The target is a four helix bundle protein from Dialister.

Target sequence: MSNYKKLLVWQETLVLIDEVYDIAMVLPDYETFALSNQLRRAVVSIASNIAEGAGRGTLKDYIHFLYNAKGSAYEVETQLIICARRRFISEGAANHIIFHVKKVIWMLKKLIASLEDKMGEKPTAAREEVEQYGDMDDVDVFMPLSTQP

Starting minibinder: SNKPNSELSPEELAEEADKFGSGLFNNTELVMKSLASEGKLDTDDKEKITKTVMNSPLMKKIIKKEAKEMGEPGAEEKLTKEFKETTQDILAD

Backbone model:
């Protein structure tokens, strides 16, 4: 049973969506069906792909949708840079949201890497062949870290 | 969770990886804020900042605590690499 709402990257993306919508609403009216629309679709697509991947039921499909989410996050980053270059928003506002997008991208990279390591490690009946999957030391065994020390 | 990854479902693995990544970022930001408040990051040299962060008592304590909970050979070295990379990513513009 998938509980994608527990994923911190999904929760961070919801905050990012709020931030992007706030700036999309202050873009010039002539951007309503261009950059404003593209920003809103791309940032929502991040969260949607995370949720859809969690609902698929295979590791391969999960990873596929997480890559789609990461691609949408790069799209948002690019569009925010464009907004700043066009002076539609201040450079400071753009950098604030871009830092948040970079955090989401980084979290997606770590999540994807962990799942890919597990997929390459999948037991073929037993773990007697563990060396063929890149050594146990190369598997990033991610135990929970304290979110605050 | 103390479960080894070989016993985790895809959903449990995703939750563990998600918490790990968030923890890397949040703990690194905590250490950086602490050092900045002490005036120890007053430089533009990103390499020097990275060394200061990684050598700080708080970062070393975090790494030792998390490595002990992982309980694997080489856990401390792996976490050191992960926190160093996270620090470098936060400093990149």
């Amino acid at each position: 049973m998938s509980n994608y709402k527990k994923l911190l990257v999904w929760q961070e993306t919801l905050v990012l969506i709020d931030e992007v919508y706030d700036i999309a609403m202050v873009l010039p009216d002539y951007e309503t069906f261009a950059l404003s629309n593209q920003l809103r679709r791309a940032v929502v697509s991040i969260a949607s792909n995370i949720a859809e991947g969690a609902g698929r039921g295979t590791l391969k499909d999960y990873i596929h949708f997480l890559y789609n989410a990461k691609g949408s996050a790069y799209e948002v980053e690019t569009q925010l840079i464009i907004c700043a270059r066009r002076r539609f928003i201040s450079e400071g506002a753009a950098n604030h949201i871009i830092f948040h997008v970079k955090k989401v991208i980084w979290m997606l990279k770590k999540l994807i890497a962990s799942l890919e390591d597990k997929m390459g490690e999948k037991p073929t009946a037993a773990r007697e062949e563990v060396e063929q999957y890149g050594d146990m030391d190369d598997v990033d065994v991610f135990m929970p870290l304290s979110t605050q020390p | 969770s103390n479960k080894p990854n070989s016993e985790l479902s895809p959903e449990e693995l995703a939750e563990e990886a998600d918490k790990f990544g968030s923890g890397l970022f949040n703990n690194t930001e905590l250490v950086m804020k602490s050092l900045a408040s002490e005036g120890k990051l007053d430089t533009d040299d990103k390499e020097k900042i990275t060394k200061t962060v990684m050598n700080s008592p708080l970062m070393k304590k975090i790494i030792k605590k998390e490595a002990k909970e992982m309980g694997e050979p080489g856990a401390e070295e792996k976490l050191t690499k992960e926190f160093k990379e996270t620090t470098q990513d936060i400093l990149a513009d």

Every binding outcome here was computed from predicted structures, and nothing was measured.

The first trial, F20Y in the binder's first helix, was likely an improvement in predicted binding. Phe20 had rested against the target's Leu145, whereas Tyr20 found no lasting partner. The binder also shifted, and its Glu82 lost a salt bridge to target Lys110. These contacts don't explain the gain, but the variant became the running best.

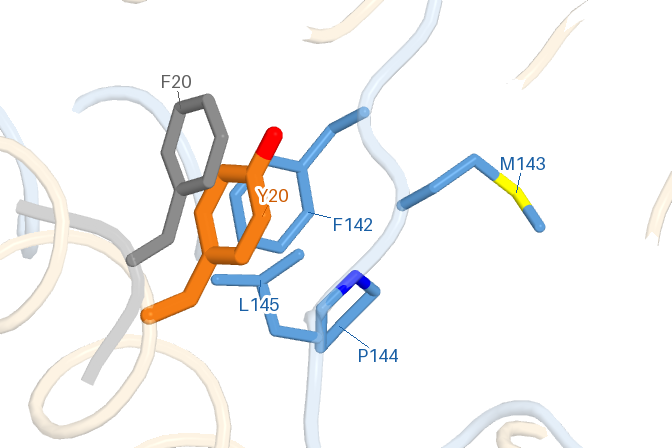
F20Y, with the old side chain in gray, the new one in orange, and target Phe142, Met143, Pro144 and Leu145 in blue. Each close-up shows one of several predicted models, with close polar atoms joined by dashes; some don't hold up in repeat predictions, and the text doesn't count them.

Our model estimated that S22L, also in helix 1, boosted binding. Serine had touched only target Leu8, while leucine reached Lys103 and Met107 as well. A larger nonpolar side chain probably suits this patch, since even lysine offers a greasy stalk to lean on. As the pose adjusted, binder Ala17 met target Leu111, binder Phe25 met target Lys102, and the binder's Gly21 backbone formed a hydrogen bond to target Trp106. Binder Asp89 lost its own hydrogen bond to that tryptophan, and binder Pro10 left target Thr58. S22L was carried forward with F20Y.

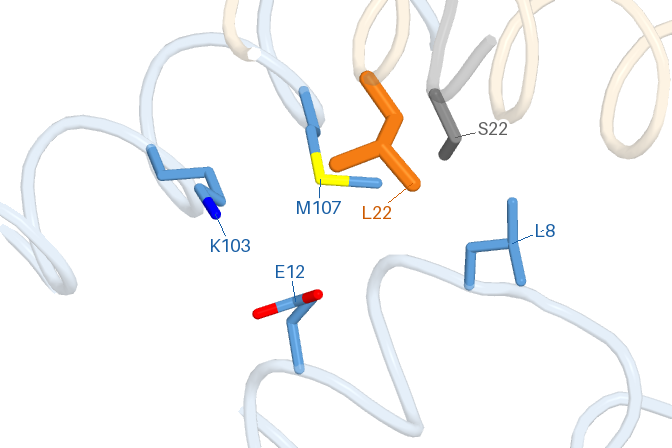
S22L beside target Leu8, Glu12, Lys103 and Met107.

The F25Q variant, set against the running best, was predicted to be a far weaker binder. The Phe25 ring on helix 1 had nestled among target Phe99, Lys102, Lys103 and Trp106. With glutamine, the binder could not be placed reliably at all. A flexible polar amide is presumably a poor replacement for a ring surrounded by aromatics and lysine stalks.

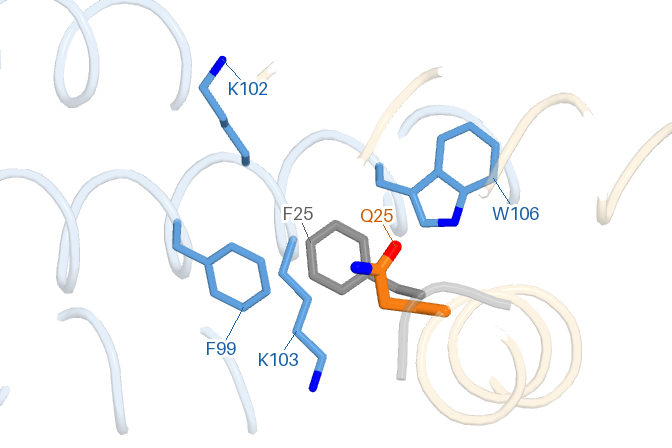
F25Q with target Phe99, Lys102, Lys103 and Trp106.

The computed effect of E29D on binding, judged against the running best, was about neutral. The pose moved, but both acids lay against target Phe99 from this spot further along helix 1, suggesting that the extra methylene of glutamate matters little. Glu29 stayed.

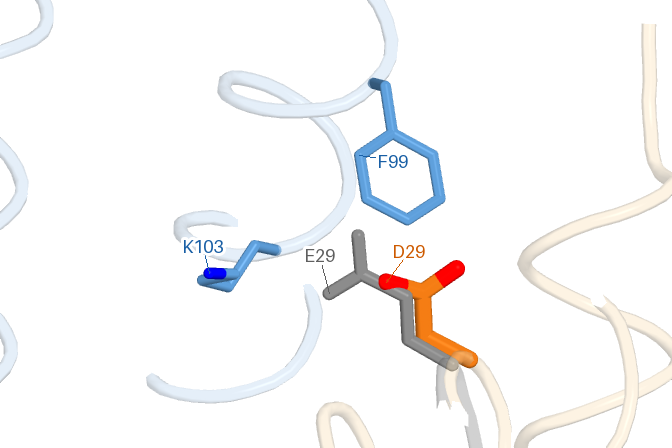
E29D near target Phe99 and Lys103.

With L24Y engineered into helix 1, the target was expected to find the binder a much looser partner. Leu24 had leaned on target Trp106, but tyrosine held no consistent contact. The binder moved, and its Ala92 backbone lost a hydrogen bond to target Lys102. The longer, rigid side chain may not fit where leucine did.

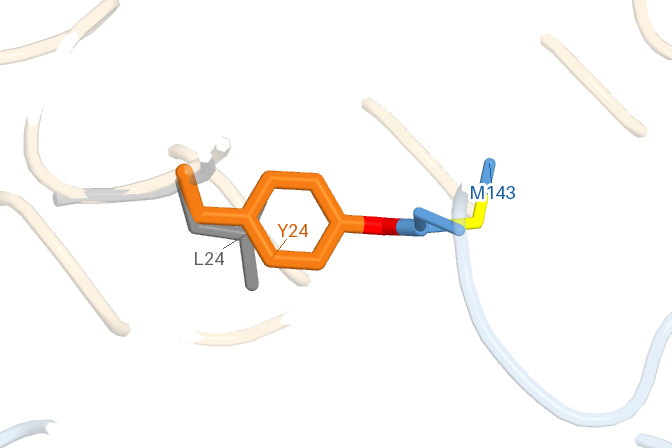
L24Y and target Met143, with the old binder laid onto the new pose.

L24K, at the same position, was likely a large setback for predicted binding. Lysine only grazed target Trp106. In the altered pose, binder Ala14 reached target Leu111, but binder Glu82 lost the salt bridge to target Lys110 that the running best had regained. A positive charge near that lysine may be unwelcome, and both substitutions together suggest that position 24 needs compact nonpolar packing.

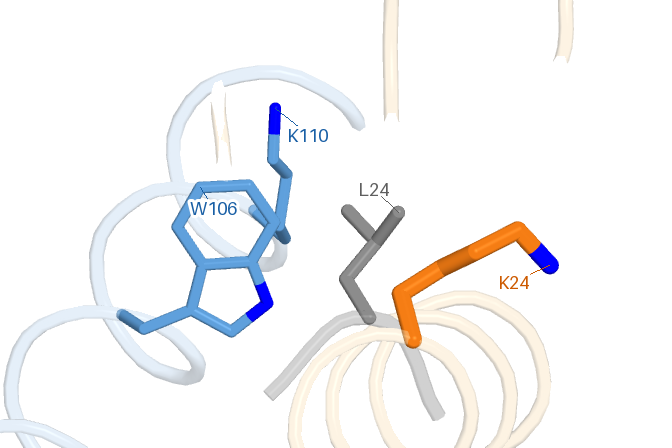
L24K alongside target Trp106 and Lys110.

Our model estimated that E82I, in the binder's fourth helix, sharply diminished binding. Glutamate's salt bridge to target Lys110 gave way to a glancing contact with target Val141, and binder Leu22 slipped off target Lys103. Losing the charge pair is a plausible cause, though perhaps not the whole story, because the first trial improved while losing the same bridge.

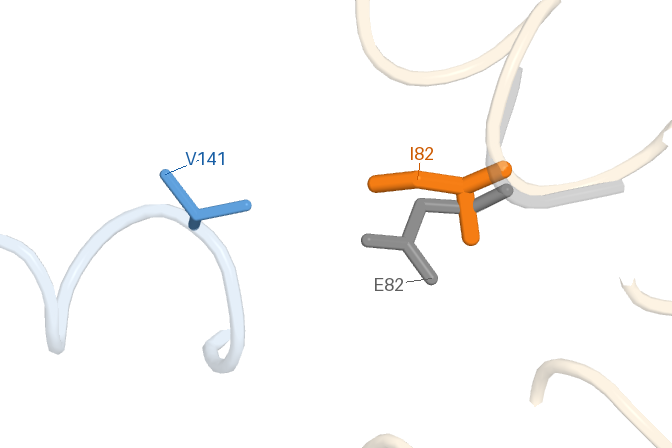
E82I and target Val141, with the old binder superimposed on the new pose.

The A17Y variant was modelled as a far weaker binder than the running best. Ala17, on helix 1, had sat against target Leu111, and tyrosine lay instead on Ser114, Leu115 and Lys118. The repositioned binder gained packing from Glu15 to target Lys6 and a hydrogen bond from Asp89 to target Trp106. However, it lost the Gly21 backbone bond to that tryptophan, along with the contacts of Leu22 with target Lys103 and of Phe25 with target Lys102. The ring seems to have levered the helix out of its seat.

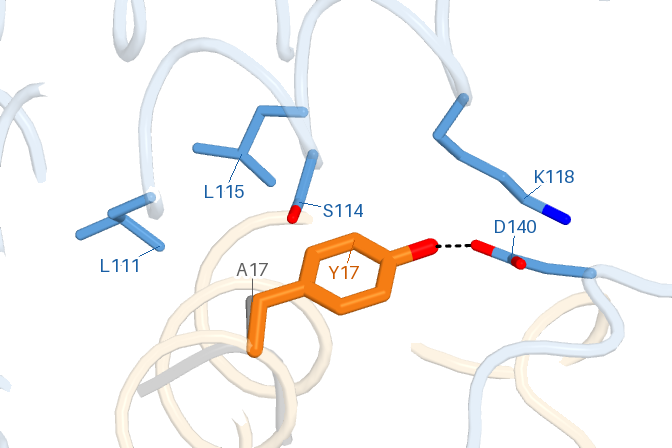
A17Y with target Leu111, Ser114, Leu115, Lys118 and Asp140, the old binder overlaid on the new pose.

The predicted effect of A17I, judged against the running best, was a large reduction in binding. Isoleucine kept target Leu111 and added Ser114, yet the gains and losses elsewhere matched those seen with tyrosine. When two such different side chains cause the same rearrangement, size is the likely culprit.

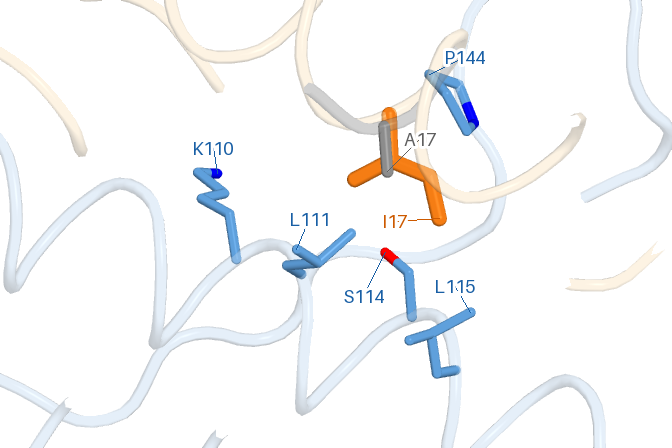
A17I among target Lys110, Leu111, Ser114, Leu115 and Pro144.

With E29G built in, the binder was expected to be a looser partner for the target. The contact with target Phe99 disappeared and the pose changed. Since aspartate had been tolerated, the position probably needs enough side chain to reach that ring. Glycine may also have made the helix less stable.

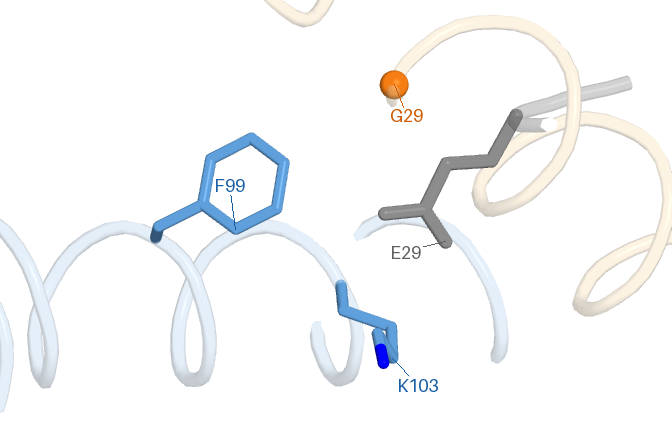
E29G near target Phe99 and Lys103.

G21R was likely a major setback for modelled binding. Gly21, in helix 1, had hydrogen bonded through its backbone to target Trp106, and the arginine variant gave no trustworthy arrangement of the complex. Glycine probably lets the tryptophan approach the helix closely, leaving little room for a long side chain.

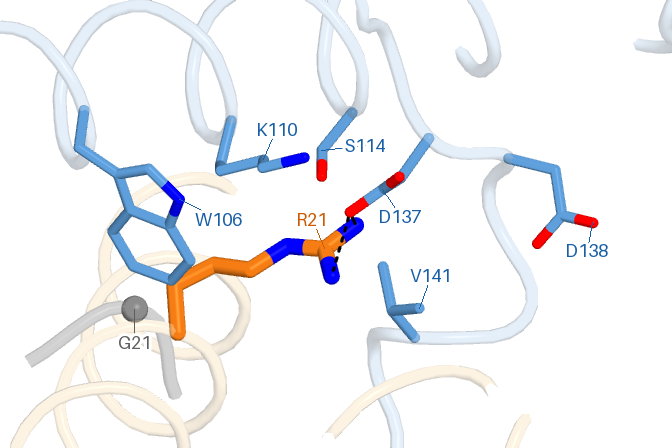
G21R with target Trp106, Lys110, Ser114, Asp137, Asp138 and Val141.

Our model estimated that E16R boosted binding. Glu16, on helix 1, had no regular partner, whereas arginine lay against Thr147 and Gln148 in the target's C-terminal tail. In the new pose, binder Asn5 hydrogen bonded to the backbone of target Pro149, binder Tyr20 packed against that proline, and binder Pro10 reached target Lys118. Arginine's reach may have helped, as may its charge given the acidic stretch preceding these tail residues, although no salt bridge appeared. E16R joined the running best.

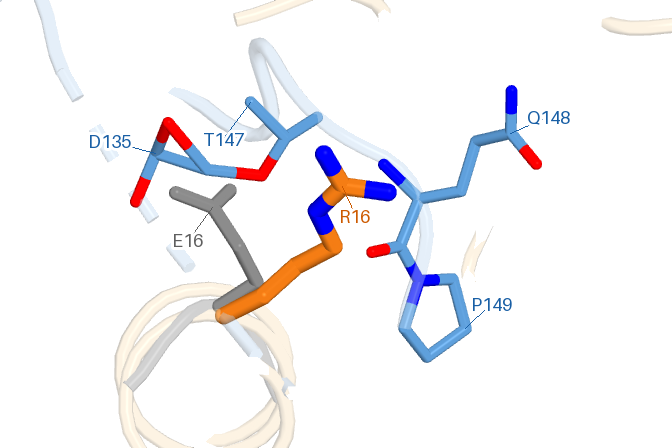
E16R with target Asp135, Thr147, Gln148 and Pro149, the old binder laid onto the new pose.

The Y20F variant, set against the running best, was predicted to be a roughly equivalent binder. Tyr20 by now touched target Leu145 and Pro149. Phenylalanine kept only Leu145, and binder Asn5 lost its hydrogen bond to the tail. Tyrosine's earlier advantage therefore seems to have depended on the surrounding sequence or pose. Tyr20 was retained.

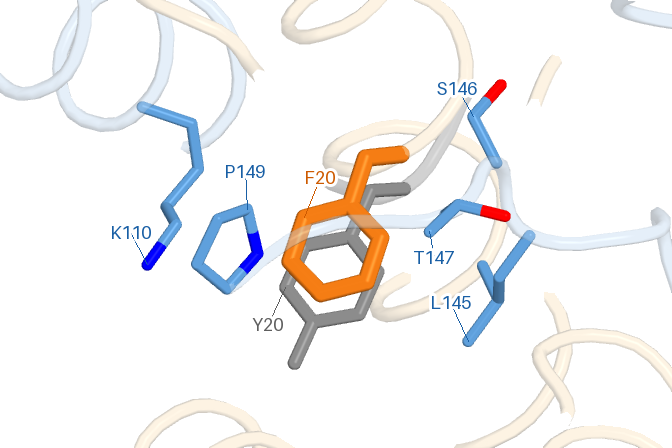
Y20F beside target Lys110, Leu145, Ser146, Thr147 and Pro149.

The computed effect of K78M, in helix 4, was a reduction in binding relative to the running best. Lys78 had only brushed target Pro149, and methionine made no persistent contact. Binder Asn5 and Tyr20 both let go of that proline, and binder Leu24 lost target Leu145. The lysine may have helped indirectly, by favoring a pose that kept the tail close.

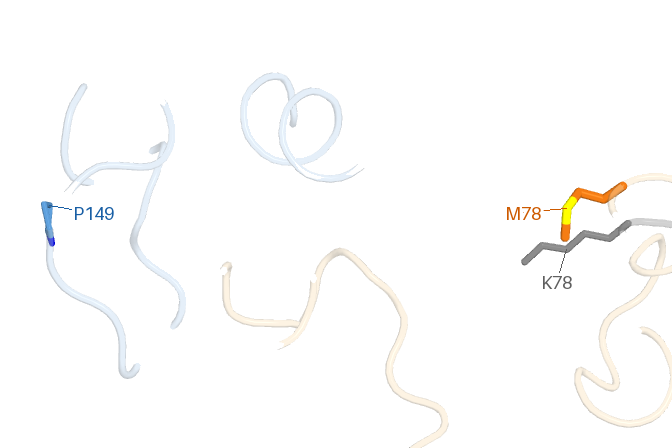
K78M and target Pro149.

With D89H engineered into helix 4, the target was expected to find the binder a tighter partner. Asp89 had rested on target Trp106 and formed a salt bridge with target Lys109. Histidine gave up the bridge, but packed against target Lys102, Ile105 and Trp106 and hydrogen bonded to the Lys102 backbone. A ring that can both pack and hydrogen bond apparently suits this spot better, even though binder Asn5 and Tyr20 lost their tail contacts. The substitution was kept.

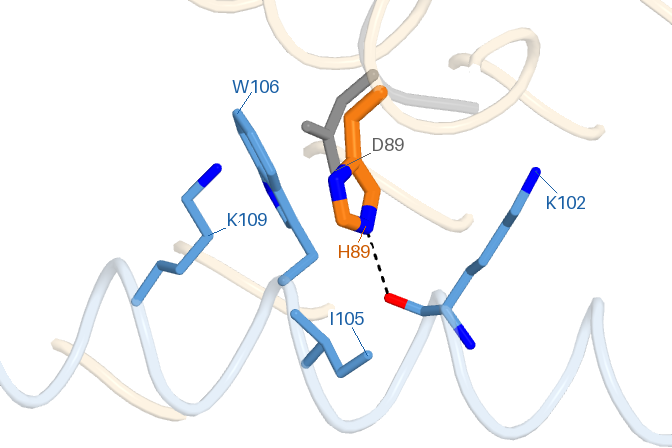
D89H with target Lys102, Ile105, Trp106 and Lys109.

The best design overall was E16R+F20Y+S22L+D89H, which had a confidently modelled interface and was predicted to bind far better than the start.

Final sequence: SNKPNSELSPEELAERADKYGLGLFNNTELVMKSLASEGKLDTDDKEKITKTVMNSPLMKKIIKKEAKEMGEPGAEEKLTKEFKETTQHILAD

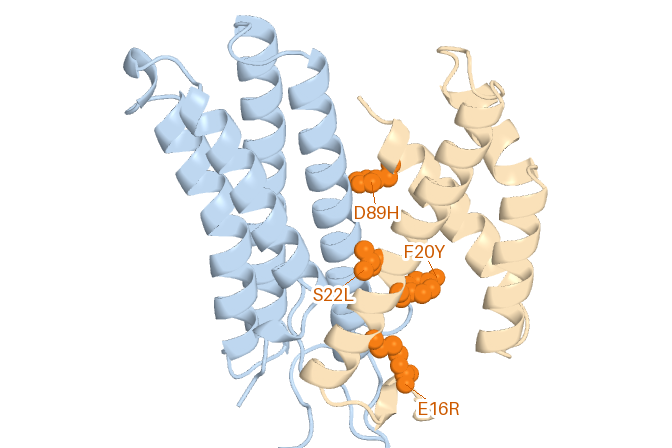
The whole final complex, with the target in pale blue, the binder in pale orange, and the side chains changed by E16R+F20Y+S22L+D89H as orange spheres.

For this target, the predictions favor a binder that covers the helical face around Trp106 with closely fitted nonpolar groups. On binder helix 1, that means an aromatic Phe25 among target Phe99, Lys102, Lys103 and Trp106, with Leu24 against the tryptophan and Leu22 reaching target Leu8 and Met107. Binder positions 17 and 21 are best kept small, and position 29 needs enough side chain to touch target Phe99. Binder Asp18 also hydrogen bonds to the backbone of target Leu8 and Val9, though no trial tested it.

On helix 4, the predictions favor an acid at 82 facing target Lys110 and histidine at 89. They also prefer the binder's Arg16 and Lys78, and accept either tyrosine or phenylalanine at 20, although none of these held a steady contact in the final complex. They argue against bulk at 17 or 21, tyrosine or lysine at 24, glutamine at 25, glycine at 29, and the nonpolar replacements tried at 78 and 82.